Target, the cellobiose-specific IIB component of a Bacillales phosphotransferase system (PTS): MKEIVLVCTIGISTAFTVKDMMKSVKKQNLDINIRALALDNLYEVVESEPVDLVLLTPPVASRFKEIKTNIADDIPVAVVSGEHYVNYDGETILEEAQKHLK

Starting design, a 94-residue minibinder: SKKRFKEIREKLEEKVDKKEVPEKSDEEAEEILRSSKSKMDYVLKQMPEEERKFIQEFLKENPDLVKKIAKKGEAYLFHLIDVLSAYYYFFKNN

Co-folded model of the target and the binder:
Amino acid sequence: MKEIVLVCTIGISTAFTVKDMMKSVKKQNLDINIRALALDNLYEVVESEPVDLVLLTPPVASRFKEIKTNIADDIPVAVVSGEHYVNYDGETILEEAQKHLK
Amino acid sequence: SKKRFKEIREKLEEKVDKKEVPEKSDEEAEEILRSSKSKMDYVLKQMPEEERKFIQEFLKENPDLVKKIAKKGEAYLFHLIDVLSAYYYFFKNN
Repeated sequence: MKEIVLVCTIGISTAFTVKDMMKSVKKQNLDINIRALALDNLYEVVESEPVDLVLLTPPVASRFKEIKTNIADDIPVAVVSGEHYVNYDGETILEEAQKHLK
Repeated sequence: SKKRFKEIREKLEEKVDKKEVPEKSDEEAEEILRSSKSKMDYVLKQMPEEERKFIQEFLKENPDLVKKIAKKGEAYLFHLIDVLSAYYYFFKNN
């Protein structure tokens, strides 16, 4: 099971994006779990639980270097494409995210 | 700006209208807007001033759209802020 974490400022904005991505996970029968996190909770979670990819939403994207520096080097961090995010395109967001997984 | 806001609004309405969730009443939407204000202000405060002003202006100029989105629920309201942030950087980089 691959664990993907979608990060926003306070954890509210991403709920339906996670739902849309999970619909595609189930449709494709992928062994992936996706959950939303507020940025303030990210560091505790990556220290205590397995995380295979950290995805950043547009408002958090400017903190990419800070986030990358403060988590284990082997955890990939990627920014969600603004185009796909504004289009509510959970299927394409998932497709792009999978490229960062082993 | 006013032209760009119209374009953003049209795209947002199209996408939001496709979301199949039970709509809340006008009264419930207004309560969501009131109860979410401090959280929205916090999220906006984390942004650079120019990005924050762009988003605040859009919200001020499109109150009917904001209410329509709030009828879908609080999560959609905060996703609107994320979308506007994405559009701000798209326009800034072009």

The site includes a loop carrying target T9, I10, I12 and S13, the adjoining helix with target F16 and T17, the target proline pair P58 and P59, and the stretch from target G82 to Y88. The binder covers it mainly with helix 5, while helix 2 meets the loop and helix 1 reaches target N87 and Y88. Below, target residues are labelled as such, and all others are the binder's. All structures and effects on binding come from computation, not experiment.

The first variant, I69→V/H79→R, ranks better than the starting design and becomes the reference, the design on which further mutations are made and judged. In helix 5, H79 lies against target F16, Y85 and Y88 and hydrogen-bonds to the last. R79 keeps that packing and hydrogen-bonds to target T17 and the backbone of target Y85. Position 69, in helix 4, makes no stable contact either way, so arginine's reach and extra donors are the likelier cause, though the mutations are not tested separately.

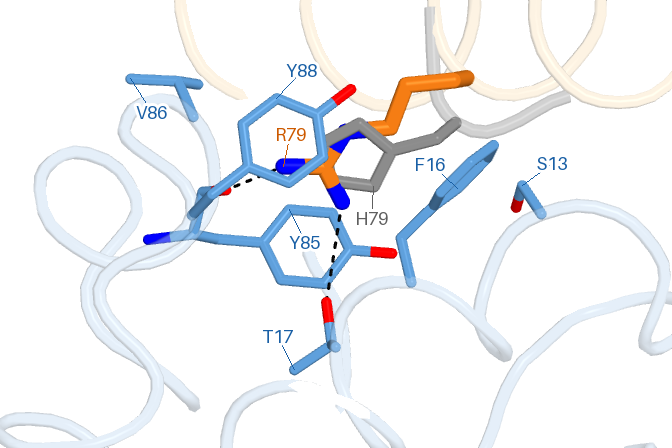
H79→R, with the old side chain in gray, the new in orange, and target residues including F16, T17, Y85 and Y88 in blue. Only one of the repeated predictions is pictured each time, with dashes for its possible hydrogen bonds; a bond that most other predictions lack is treated as absent in the text.

K15→R leaves the ranking about level, so the reference stands. At this helix 1 position, both side chains touch target V86 and hydrogen-bond to target N87. Arginine also leans on target N87, with no evident benefit.

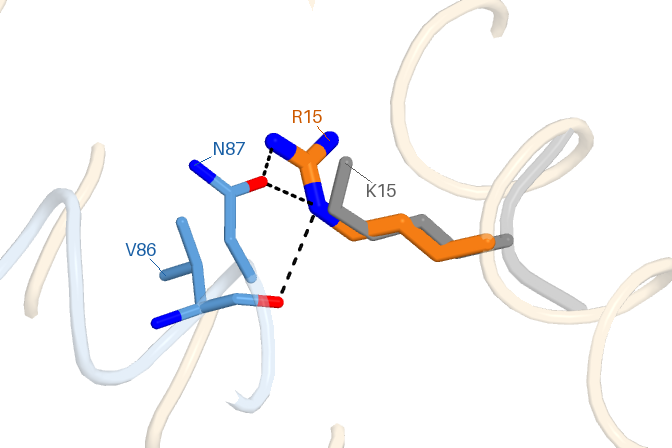
K15→R beside target V86 and N87.

Y76→L/Y89→Q is far superior by the score, and both helix 5 mutations are carried forward. L76 rests on target F16, as the tyrosine does. Y89 only grazes target S62, whereas Q89 hydrogen-bonds to the backbone of target P58. Elsewhere, K19 gains target F16 and F78 regains target S13, while K39 and R79 lose some packing. Leucine may fit the phenyl ring better, and the glutamine amide suits a backbone carbonyl, but their shares of the gain are unknown.

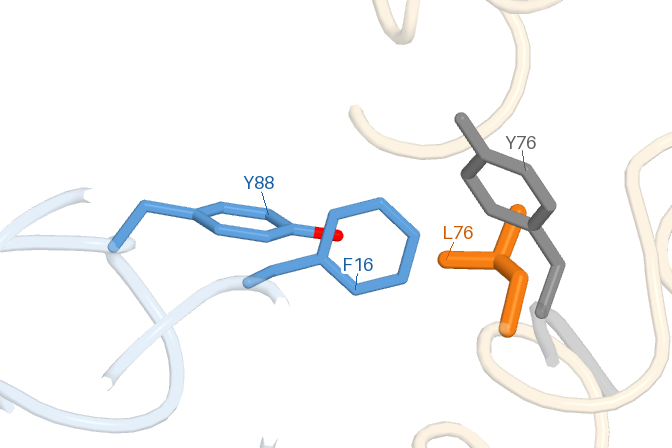
Y76→L with target F16 and Y88.

With Y87→H/F90→L, the design is far less likely to bind, by the model. H87 keeps the tyrosine's contact with target V86. Further along helix 5, F90 has no lasting contact, while L90 meets target G82, E83 and V86. Meanwhile L76 leaves target F16, K15 leaves target V86 and K19 leaves target Y88, suggesting that the new packing shifts the binder unfavorably.

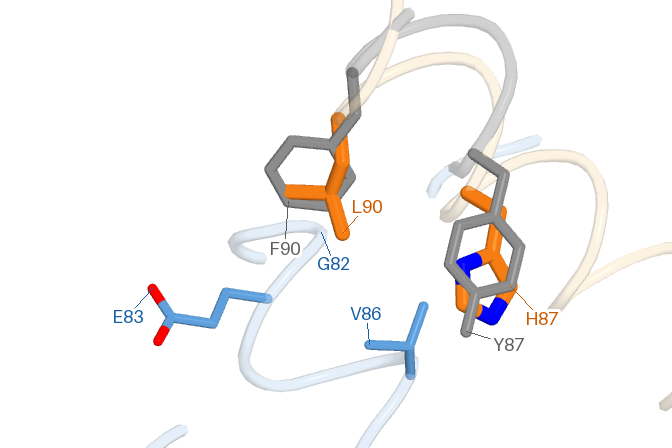
Y87→H/F90→L near target G82, E83 and V86.

L76→A/V83→G is predicted to diminish binding sharply. L76 and V83 sit against target F16 and V86 respectively, and their small replacements hardly reach those partners. Lost hydrophobic contact is a plausible cause, and glycine may also loosen helix 5.

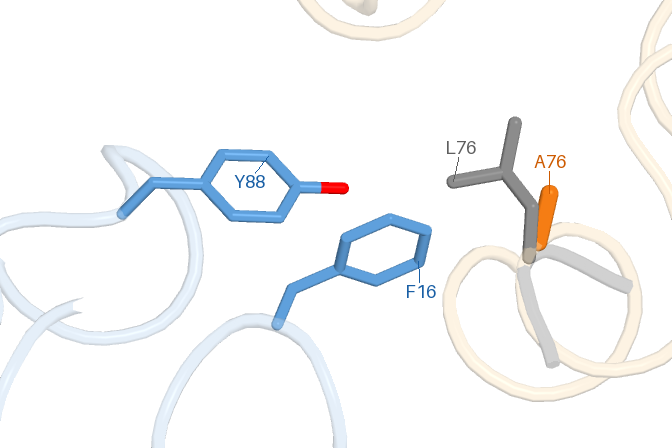
L76→A with target F16 and Y88.

R79→G/D82→N ranks far worse. In the reference, R79 hydrogen-bonds to target T17, Y88 and nearby backbone, and D82 to target S13 and Y85. The variant cannot be placed reliably on the target, so its contacts are unknown. Disturbing both polar anchors together may be more than the interface tolerates.

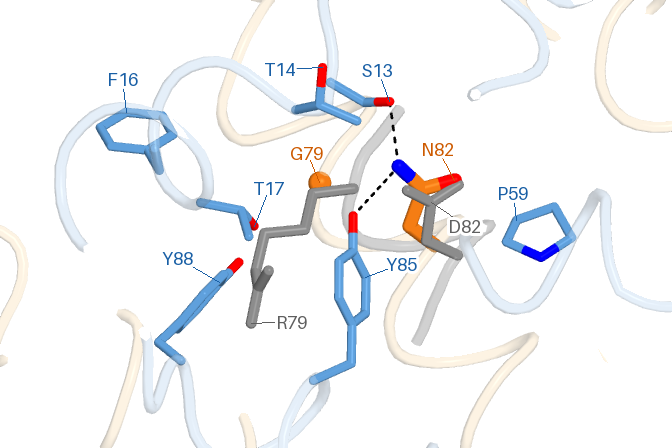
R79→G/D82→N among target S13, T17, Y85 and Y88.

F90→I is inferior by the score. Unlike phenylalanine, isoleucine settles against target G82, E83 and V86, and K15, K19 and L76 lose the same contacts as in the L90 variant. This time the trade follows from a single mutation: contact gained at this end of helix 5 apparently costs more elsewhere.

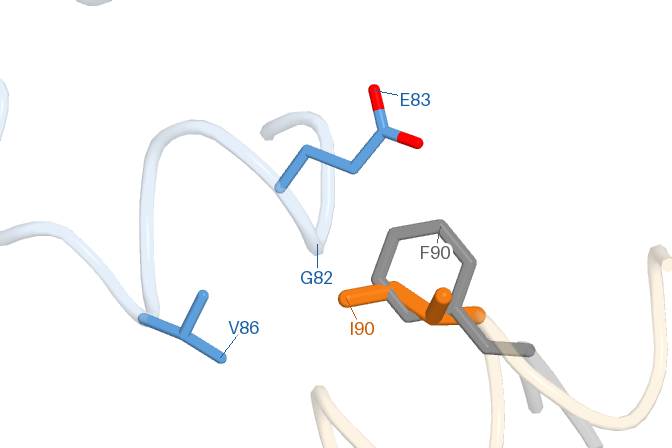
F90→I facing target G82, E83 and V86.

By the model, D82→W/F90→M makes binding much less likely. No dependable bound structure emerges. Tryptophan cannot reproduce the carboxylate's hydrogen bonds to target S13 and Y85 and is probably too bulky beside target P59, although M90 may contribute too.

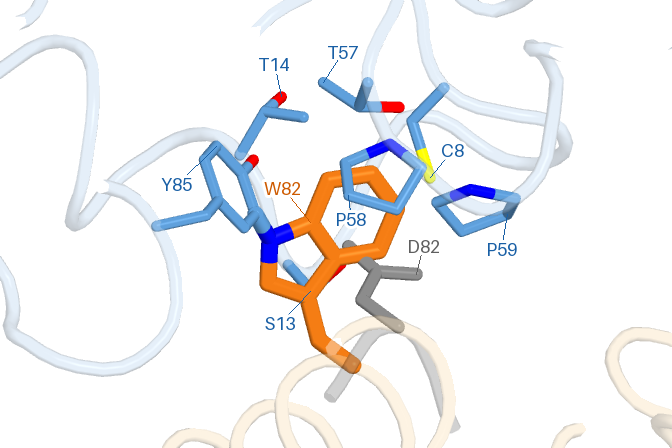
D82→W amid target S13, P58, P59 and Y85.

K15→N/D82→N ranks far worse than the reference. N15 exchanges the lysine's contacts with target V86 and N87 for a hydrogen bond to the backbone of target V86. N82 retains the aspartate's partners, though F78 slips off target S13. These modest changes hardly explain so large a drop. Charge may matter, since a carboxylate accepts hydrogen bonds more strongly than an amide, but the lysine's charge is removed as well.

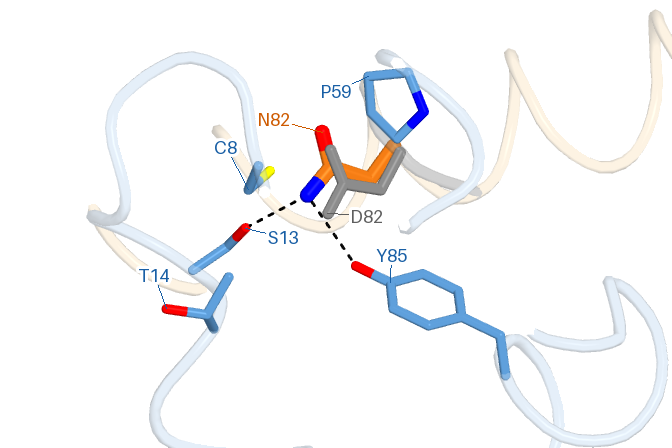
D82→N with target S13, P59 and Y85.

V83→I/F90→E is roughly equivalent by the score and is not kept. I83 touches target V86 as valine does, and E90, like phenylalanine, forms no persistent contact. R79 gives up its hydrogen bond to target Y88 for one to the backbone of target S13 and adds packing against target Y85, with no clear net gain.

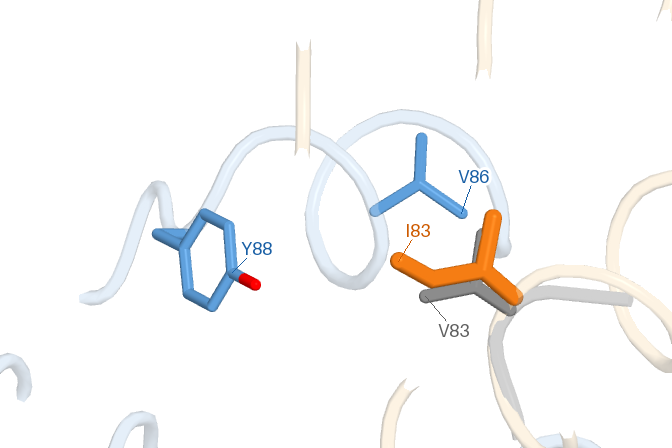
V83→I beside target V86 and Y88.

V83→T is predicted to boost binding, and this variant becomes the reference. Threonine, close to valine in shape, keeps the contact with target V86. The differences appear a helical turn away, where R79 again trades its bond to target Y88 for the backbone of target S13, and now lies against both target S13 and Y85. A small polar neighbor may help seat the arginine, though the similar shift in the I83 variant makes this a partial explanation at best.

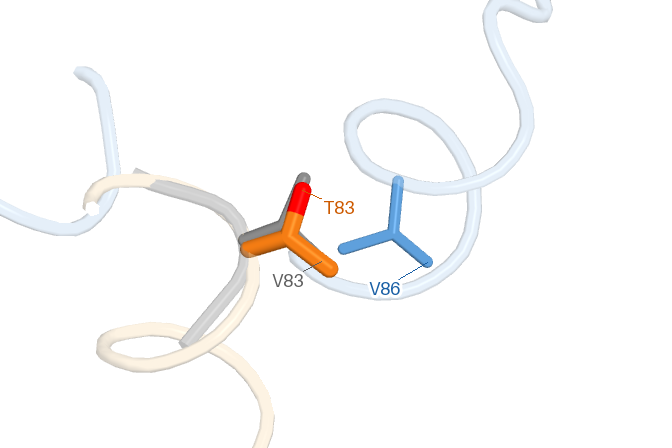
V83→T next to target V86.

E51→Q/L76→Y is far inferior to this reference by the score. Position 51, in helix 3, only skims the region around target P58 with either side chain. Y76 still meets target F16, but S85 and Q89 both lose their hydrogen bonds to the backbone of target P58. The larger ring may displace helix 5, consistent with the earlier gain when leucine comes in, or Q51 may disturb those bonds locally.

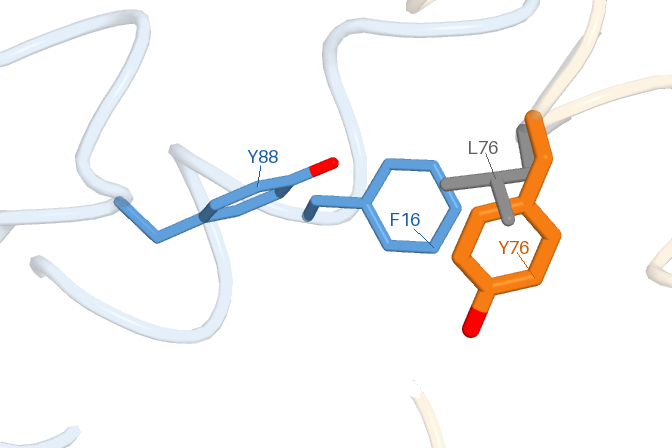
L76→Y with target F16 and Y88.

A steep loss of binding is predicted for A75→F/D82→W. In the reference, A75 touches target F16 and D82 bonds to target S13 and Y85, while the variant yields no trustworthy placement. Both W82 variants end this way, which points to the tryptophan without isolating it.

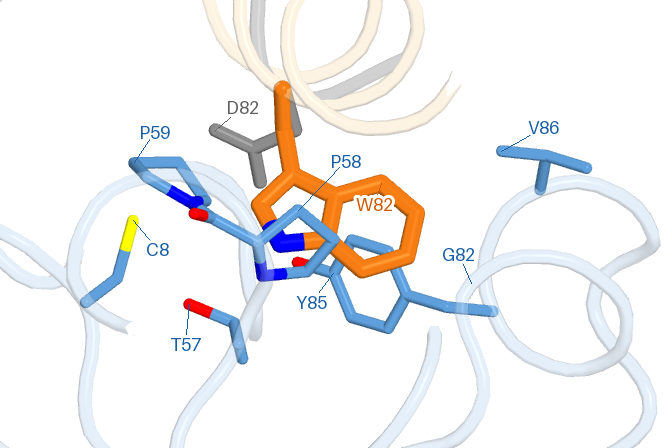
D82→W, laid onto the earlier design's pose, with target P58, P59, Y85 and V86.

V43→I/A75→S ranks much worse. In helix 2, I43 keeps the valine's contacts with target T9 and I10. S75 replaces the alanine's packing against target F16 with a hydrogen bond to the backbone of target I12, and R79 also comes off target F16. Covering that ring may be worth more than the added bond, though crowding by I43 cannot be excluded.

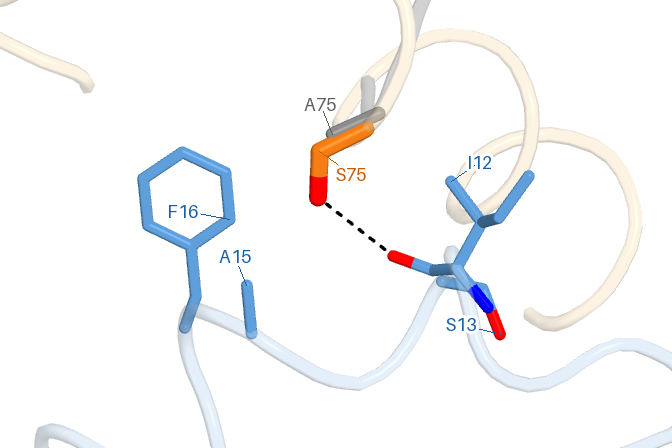
A75→S near target I12, S13 and F16.

The K15→R/P63→A variant is less likely to bind, by the model. R15 keeps the lysine's contacts and adds a hydrogen bond to the backbone of target V86, while position 63 in helix 4 has no steady partner before or after. The contacts do not account for the decline. Since K15→R alone is neutral on an earlier reference, the proline may matter to the binder's own shape.

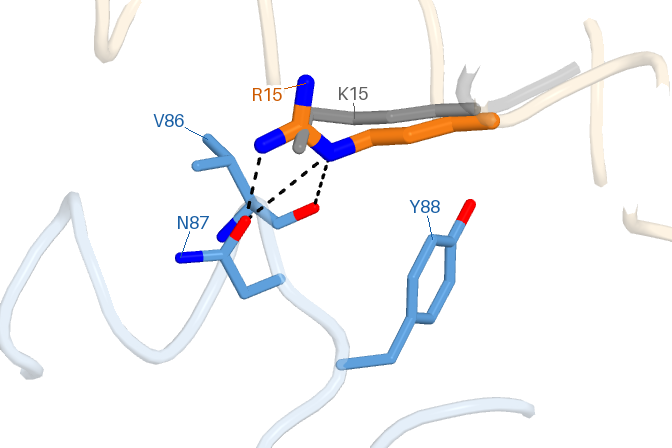
K15→R with target V86, N87 and Y88.

K15→R/F90→I is predicted to diminish binding. R15 adds the backbone bond to target V86 and packing against target N87 and Y88, and I90 newly reaches target G82 and E83. However, R79 loses both its bond and its packing at target S13. As with F90→I alone, gains at the edge seem not to repay losses elsewhere.

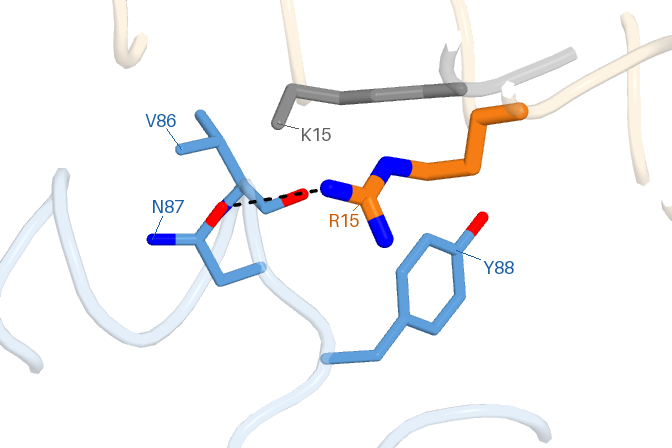
K15→R alongside target V86, N87 and Y88.

A86→G ranks far worse. The alanine methyl in helix 5 rests on target P58, whereas glycine merely brushes target P58, G82 and V86. Despite some new packing nearby, K15 loses its hydrogen bond to target N87, and R79 its bond to the backbone of target S13. The methyl probably both fills a small space and steadies the helix.

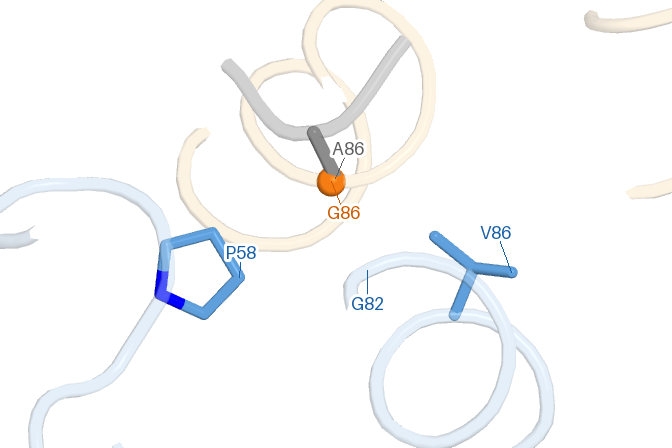
A86→G opposite target P58, G82 and V86.

The best design overall is I69→V/Y76→L/H79→R/V83→T/Y89→Q, which ranks far better than the start and has a confidently predicted interface.

Final sequence: SKKRFKEIREKLEEKVDKKEVPEKSDEEAEEILRSSKSKMDYVLKQMPEEERKFIQEFLKENPDLVKKVAKKGEALLFRLIDTLSAYYQFFKNN

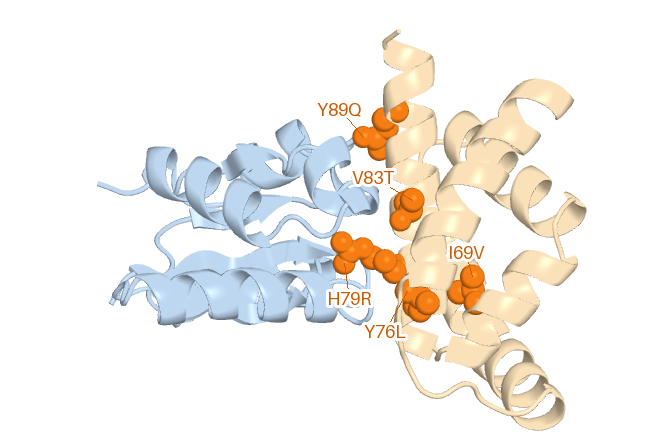
The final complex, with the target in pale blue, the binder in pale orange and side chains that differ from the start as orange spheres.

Against this target, the predictions favor a helix with polar anchors set among compact side chains. At its center are a long hydrogen-bond donor, R79, reaching target T17 and the backbone of target S13 and Y85, and a small acid, D82, bonding to target S13 and Y85. S85 and Q89 supply donors for the backbone of target P58. Around them, A75 and L76 cover target F16, T83 meets target V86 and A86 fits against target P58, while F78 and helix 2 pack around target I10. Of these preferences, only T83 and A86 rest on single mutations. At the rim, beside target N87, arginine offers nothing over K15.

The predictions argue against glycine on the contact face of helix 5 and against a branched hydrophobic residue at 90. Paired mutations also suggest avoiding a neutral or bulky residue at 82, tyrosine or alanine at 76, and serine or phenylalanine at 75. Keeping target F16 covered and the central hydrogen bonds intact appears to matter more than adding contacts at the edge.